# Substitutions in a nanobody against a WOR-3 glutaredoxin domain-containing protein

The target was a glutaredoxin domain-containing protein from Bacteria division WOR-3.

Target sequence: MTAEKVALVFQIFAKENCPTCRKAQDVLSRLGVPAQVRYVDGPRATPENVAALAWHDWVDKMPLVLVTEETGANGPAGQTEKVIQRWDGSSIADRWFTVVRDWVSTHEVPGSDSPPPASA

Starting nanobody, numbered sequentially: EVQLVESGGGLVQPGGSLRLSCAASGRAISILREGWFRQAPGKGRELVASIKDESGRTYYPDSVEGRFTISRDNAKRMVYLQMNSLRAEDTAVYYCAASAKISRYERKDYWGQGTQVTVSS

This is the structural model for those sequences.
């Protein structure tokens, strides 16, 4: 994988009052993996997040967790985004910490091998 | 390897209608969904319609629901956006987009060059 201008970004599409969404956030935090949390309902929701979830496809069980390559290359009128991994609420179980840790170790995600970052 | 070209933009009065077209060329294998985005000056790109290839299921944000309709003609490799009851705030560059499955987990978006829609009295 060539990542010279490519950064891997974890995005969590989340609902308020969603235990599995909180678990996903906790897992990434404990692994030191930065993640963009994008709420689709409640006071932190934005129309942009709802539209983004609709573009990536609705899931039966929230959250939707994506890993994307954000290229800094000139895309017409903005960003070019490629999804390279996804999980949803049905796959986020007690062992998901191990699944993500192993995935991150094979994909050179910045900060993933360090002590957990300070609380956001 | 997928190229998208929009057409049909122009100047229209408030309350008017416009139909945008998006022609696809190149290999169109494994397209998962198609859609229309718009971008007004100084604003981010906004999804205004999408359609899933397999199911035909559509999505519209509240700002355009009931006024905009996305449709496809697979034989012609065309995607359309019918825009009715246009308002000044619909003024933007409109982009056709397609999301393609590259592999089991990987997806990539393809974009057209955009077509200008201006709603002005």
């Amino acid at each position: 994988m060539t990542a010279e201008k490519v950064a891997l970004v974890f995005q969590i599409f989340a609902k308020e009052n969603c235990p599995t969404c909180r678990k996903a956030q906790d897992v990434l935090s404990r692994l030191g993996v930065p993640a963009q949390v994008r709420y689709v309902d409640g006071p932190r929701a934005t129309p942009e997040n709802v539209a983004a979830l609709a573009w990536h496809d609705w899931v039966d069980k929230m959250p939707l967790v994506l890993v994307t390559e954000e290229t800094g290359a000139n895309g017409p009128a903005g960003q070019t985004e490629k999804v390279i991994q996804r999980w949803d609420g049905s796959s986020i179980a007690d062992r998901w910490f191990t699944v993500v840790r192993d995935w991150v170790s094979t994909h050179e995600v910045p900060g993933s091998d360090s002590p957990p970052p300070a609380s956001a | 390897e997928v190229q998208l070209v929009e057409s049909g933009g122009g100047l229209v009065q408030p309350g008017g209608s416009l139909r945008l077209s998006c022609a696809a060329s190149g290999r169109a294998i494994s397209i998962l969904r198609e859609g229309w985005f718009r971008q007004a000056p100084g604003k981010g790109r906004e999804l205004v319609a999408s359609i899933k290839d397999e199911s035909g299921r559509t999505y519209y944000p509240d700002s355009v629901e009931g006024r905009f309709t996305i449709s496809r003609d697979n034989a012609k490799r065309m995607v359309y956006l019918q825009m009715n009851s246009l308002r000044a705030e619909d003024t933007a560059v409109y982009y056709c987009a397609a999301s393609a499955k590259i592999s089991r987990y990987e997806r990539k978006d393809y974009w057209g060059q955009g077509t200008q829609v201006t709603v002005s009295s």

Every structure and binding outcome described here was predicted by computation, not measured.

## Gly35Trp

Gly35Trp in CDR1 was predicted to diminish binding sharply and was dropped. Gly35 had only grazed target Trp55, and the variant could not be placed reliably on the target. An indole ring probably needed more room than this site offered.

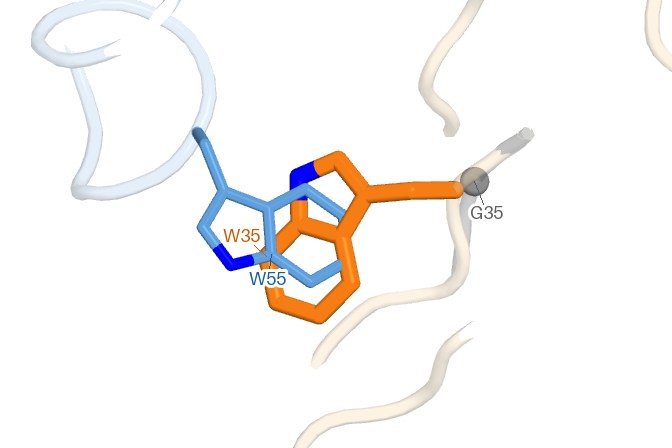
Gly35Trp overlaid on the earlier pose near target Trp55, with the old residue gray, the new one orange and target residues blue. In every panel, a dashed line is a polar contact in that particular model; some don't hold up in repeat predictions, and the text doesn't count them.

## Ala28Thr and Arg107Thr

Ala28Thr with Arg107Thr left computed binding essentially unchanged, and neither was kept. CDR1 position 28 made no lasting contact either way. In CDR3, Thr107 preserved the backbone hydrogen bond to target Val83, while losing both the contact with target Arg86 and the nearby like charge. Binder Lys52 also lost its salt bridge to target Asp57.

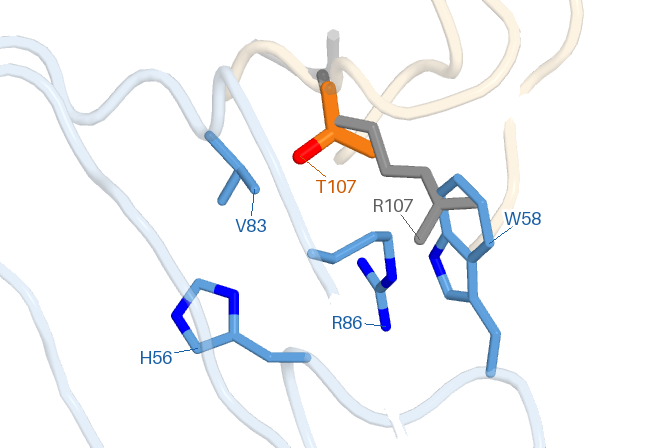
Arg107Thr with target His56, Trp58, Val83 and Arg86.

## Ser99Lys

Ser99Lys in CDR3 was predicted to improve binding and entered the working design. Both residues lay against target Trp55, and binder Arg107 gained a contact with target Val83. Lysine's longer hydrocarbon stem may have covered the indole better.

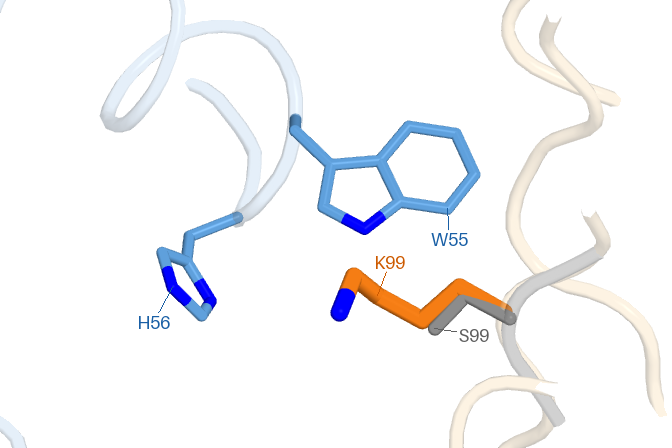
Ser99Lys beside target Trp55 and His56.

## Tyr105Ser and Asp109Arg

Computed binding fell steeply with Tyr105Ser and Asp109Arg in CDR3, and both were discarded. Tyr105 had rested on target Gln85, while Asp109 had touched and hydrogen-bonded to target Trp55. Although arginine might have complemented nearby target Glu81, no dependable complex emerged. Losing the Trp55 hydrogen bond was one possible cause.

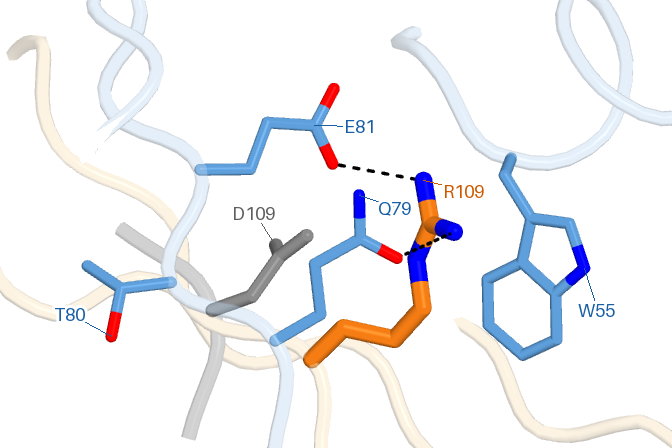
Asp109Arg with target Trp55, Gln79, Thr80 and Glu81.

## Arg33Ser and Ala97Gly

Arg33Ser in CDR1 and Ala97Gly in CDR3 had little net effect on predicted binding and were not adopted. Both smaller residues only brushed target Trp55, and Arg33's salt bridge to target Asp57 and hydrogen bond to the target Ala54 backbone disappeared. Neighbors may have compensated: binder Lys52 formed hydrogen bonds to the backbone of target Ala54 and Trp55, and binder Trp111 reached that tryptophan.

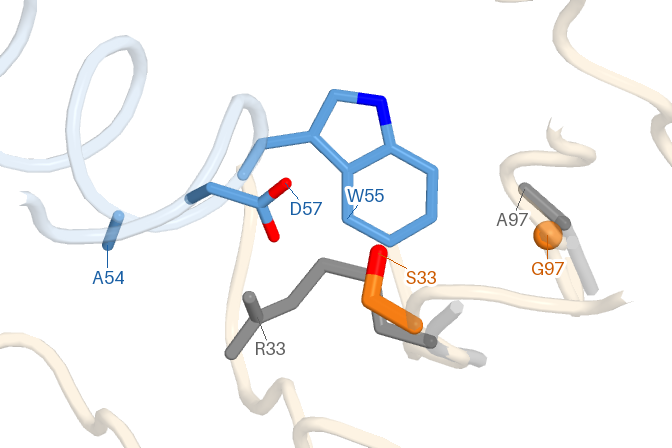
Arg33Ser and Ala97Gly near target Ala54, Trp55 and Asp57.

## Lys52Glu and Arg57Tyr

The CDR2 pair Lys52Glu and Arg57Tyr was predicted to impair binding and was set aside. Glu52 replaced a salt bridge to target Asp57 with a like charge, and binder Tyr57 lost arginine's faint contact with target Trp58. Repulsion between the carboxylates was the likelier cause, though this step did not isolate it.

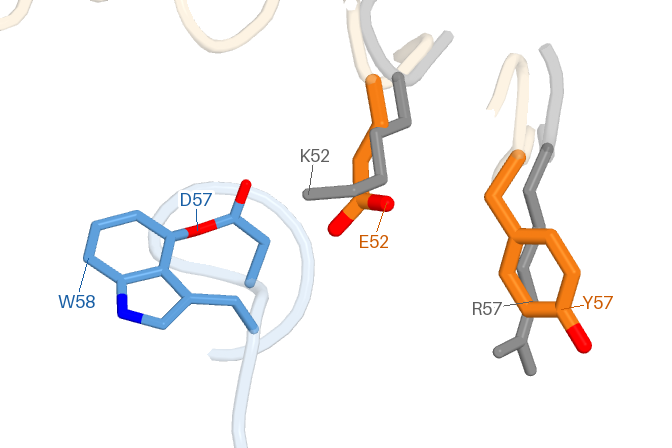
Lys52Glu and Arg57Tyr with target Asp57 and Trp58.

## Tyr59Pro and Arg107Tyr

With Tyr59Pro and Arg107Tyr, computed binding went down markedly, so the working design stood. In CDR2, Tyr59 had covered Ala51 and Ala54 on a target helix, while Arg107 had paired with the target backbone at Val83. The variant had no credible binding orientation. Proline, which lacks an amide hydrogen, may have distorted the binder's strand as well as removing the ring.

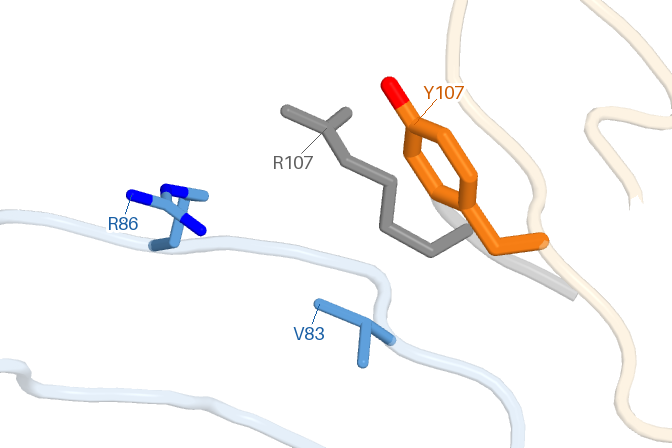
Arg107Tyr beside target Val83 and Arg86.

## Glu34Ile and Tyr59Ile

Glu34Ile with Tyr59Ile was predicted to diminish binding, and neither was retained. CDR1 position 34 remained marginal to target Trp55, while Ile59 reached target Ala54 but no longer Ala51. Binder Arg33 lost its hydrogen bond to target Ala54, and framework Leu47 its contact with target Trp55, suggesting a looser fit along the helix.

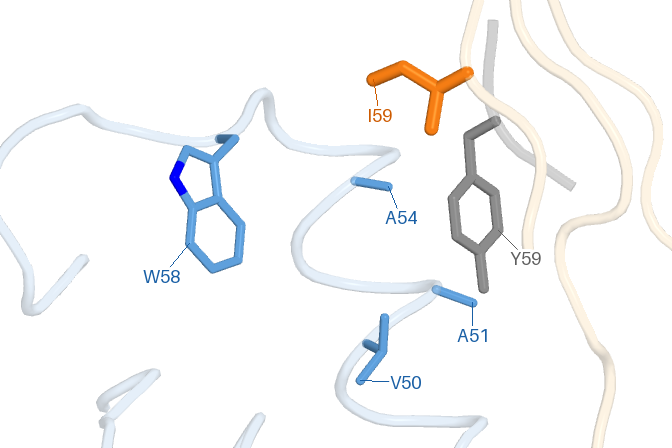
Tyr59Ile with target Val50, Ala51, Ala54 and Trp58.

## Ile102Leu and Lys108Asp

Computed binding went up with Ile102Leu and Lys108Asp in CDR3, and both joined the working design. Ile102 had made no lasting contact, and Lys108 had only skimmed target Asn74. Afterwards, Leu102 lightly touched target Lys82 and Asp108 lay against it. An acid plausibly suited that lysine, although no salt bridge was seen and the substitutions were not separated.

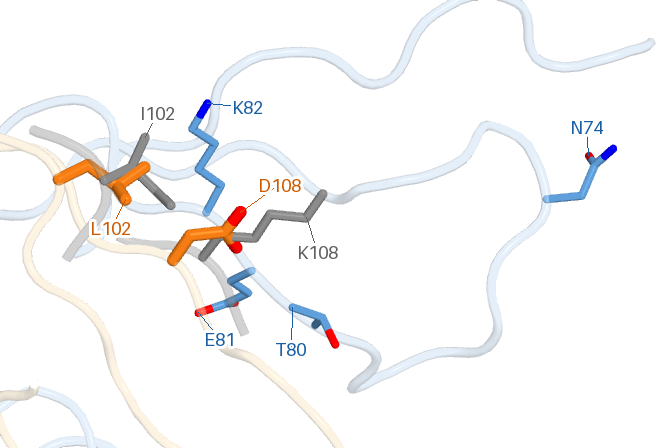
Lys108Asp and Ile102Leu near target Asn74, Thr80, Glu81 and Lys82.

## Ser50Arg and Ala98Pro

Ser50Arg in CDR2 and Ala98Pro in CDR3 were predicted to impair binding severely and were dropped. Ser50 had sat against target Trp55, with Ala98 at its fringe, and the variant's placement was uncertain. Arginine may have crowded the tryptophan, or proline may have bent the base of CDR3.

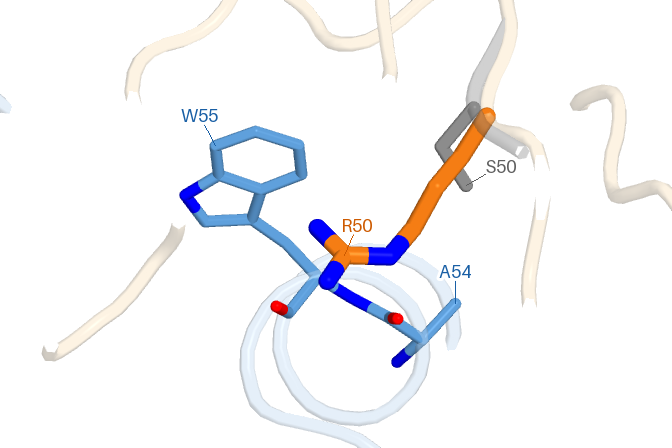
Ser50Arg overlaid on the earlier pose beside target Ala54 and Trp55.

## Tyr59Leu

Tyr59Leu alone sent computed binding far down and was rejected. Like isoleucine, leucine kept the contact with target Ala54 but missed Ala51. A long, flat ring apparently spanned these small residues better than a branched chain, although that one lost contact hardly explained the size of the drop.

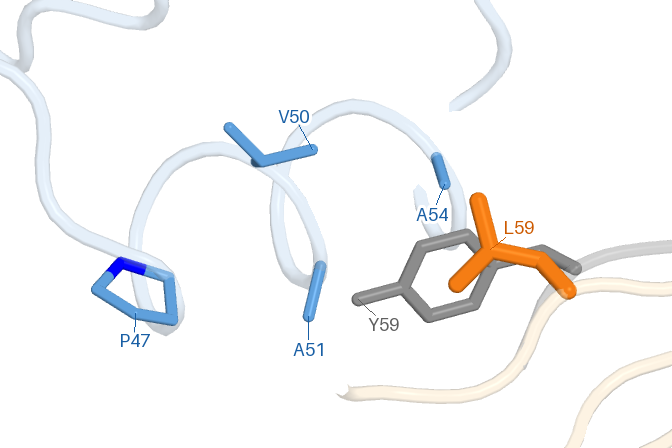
Tyr59Leu with target Pro47, Val50, Ala51 and Ala54.

## Arg33Met and Arg57Val

Predicted binding held about level with Arg33Met and Arg57Val, which were not carried forward. Met33 touched target Trp55 and Asp57 without arginine's salt bridge or hydrogen bond, and binder Val57 gave up a weak contact with target Trp58. As in the Arg33Ser step, the charge at position 33 appeared dispensable.

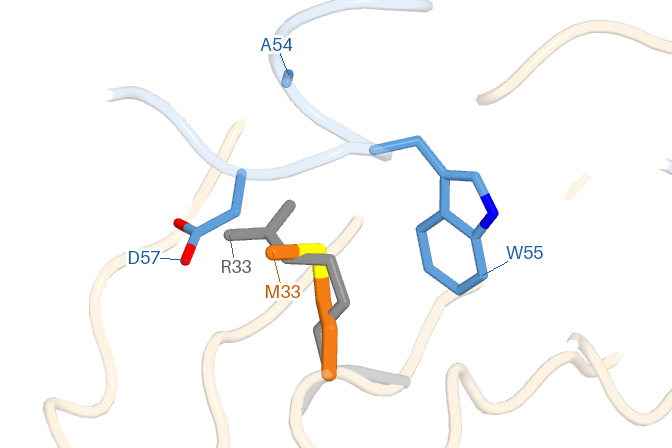
Arg33Met near target Ala54, Trp55 and Asp57.

## Lys52Ser and Asp109Thr

Together, Lys52Ser and Asp109Thr were predicted to boost binding, and the working design took both. Ser52 gave up the salt bridge to target Asp57 but, unlike glutamate, brought no like charge. Thr109 kept the hydrogen bond to target Trp55 and now leaned on target Thr80. In the binder framework, Phe37 gained contacts with target Pro76 and Thr80, and Arg45 with target Asn74. A neutral residue at 109 may have let this target loop settle closer, but neither substitution was tested alone.

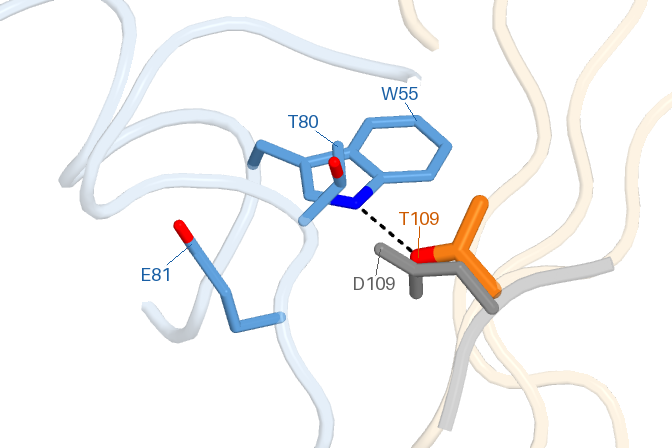
Asp109Thr with target Trp55, Thr80 and Glu81.

## Asp108Arg

Asp108Arg was predicted to diminish binding greatly, so Asp108 stayed. Arginine put a positive charge next to target Lys82, and the framework contacts with target Asn74, Pro76 and Thr80 vanished. Repulsion probably displaced the loop, consistent with the earlier gain when Lys108 was replaced.

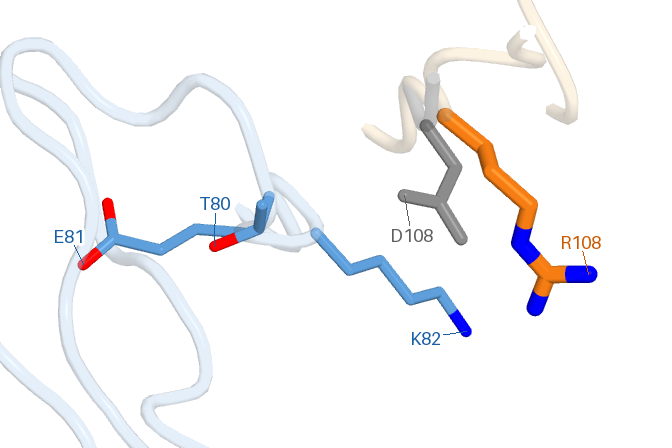
Asp108Arg beside target Thr80, Glu81 and Lys82.

## Gly35Phe and Tyr59Thr

Computed binding dropped heavily with Gly35Phe and Tyr59Thr, and both were discarded. No trustworthy arrangement of the complex was found. The pair added bulk beside target Trp55 and removed the ring over target Ala51 and Ala54. Earlier single substitutions suggested that either could have sufficed.

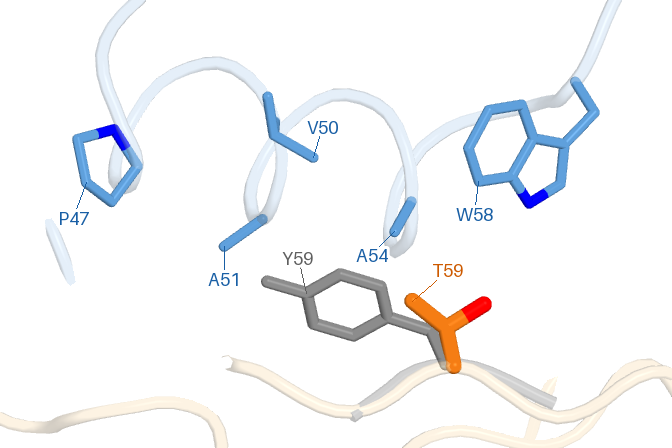
Tyr59Thr overlaid on the earlier pose with target Pro47, Val50, Ala51, Ala54 and Trp58.

## Tyr105Thr and Arg107Ser

Tyr105Thr with Arg107Ser made no appreciable difference to predicted binding and was not adopted. Thr105 stayed against target Gln85 and added a hydrogen bond to the target Ile84 backbone. Ser107 kept the backbone pairing with target Val83, but shed arginine's other contacts, including a salt bridge to target Asp57 and the like charge near target Arg86. Binder Lys99 lost contact with target His56. Gains and losses may have cancelled.

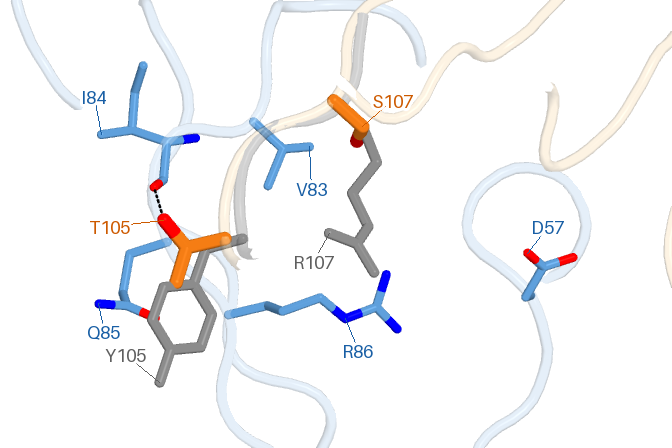
Tyr105Thr and Arg107Ser with target Asp57, Val83, Ile84, Gln85 and Arg86.

## The final design and the target's preferences

The best design carried Lys52Ser, Ser99Lys, Ile102Leu, Lys108Asp and Asp109Thr. Its interface was modelled with confidence, and its predicted binding far exceeded that of the starting nanobody.

Final sequence: EVQLVESGGGLVQPGGSLRLSCAASGRAISILREGWFRQAPGKGRELVASISDESGRTYYPDSVEGRFTISRDNAKRMVYLQMNSLRAEDTAVYYCAAKAKLSRYERDTYWGQGTQVTVSS

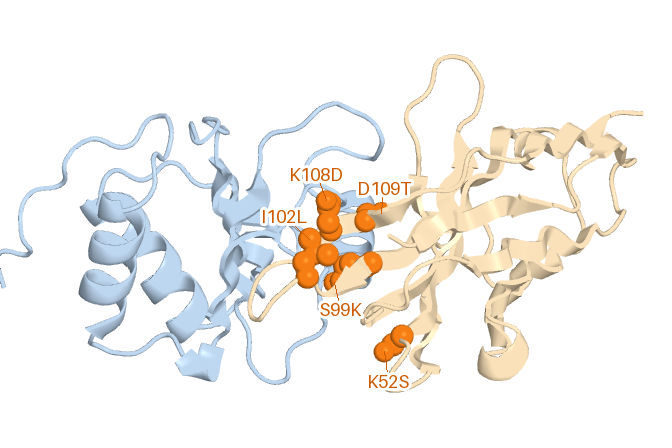
The final complex, with the target pale blue, the binder pale orange and the substituted side chains as orange spheres.

The predictions favored an interface centered on target Trp55, enclosed by binder Arg33, Phe37, Leu47, Ser50, Ala97 and Lys99, with a hydrogen bond from Thr109. Lysine suited position 99, where it ultimately hydrogen-bonded to the backbone of target Trp55 and His56 and formed a salt bridge with target Asp57. Tyrosine was preferred at binder position 59, over target Ala51 and Ala54, and aspartate at 108, beside target Lys82. Small neutral residues at 52 and 109 were favored as a pair, with the framework lying against the target loop from Asn74 to Thr80. Binder position 107 paired with target Val83 through its backbone and tolerated serine or threonine.

The predictions argued against aromatic bulk at binder position 35, replacing Tyr59 with the nonaromatic residues tried, and positive charge at 108. On evidence from paired substitutions only, they also disfavored an acid at 52, arginine at 50 or 109, and proline at 98.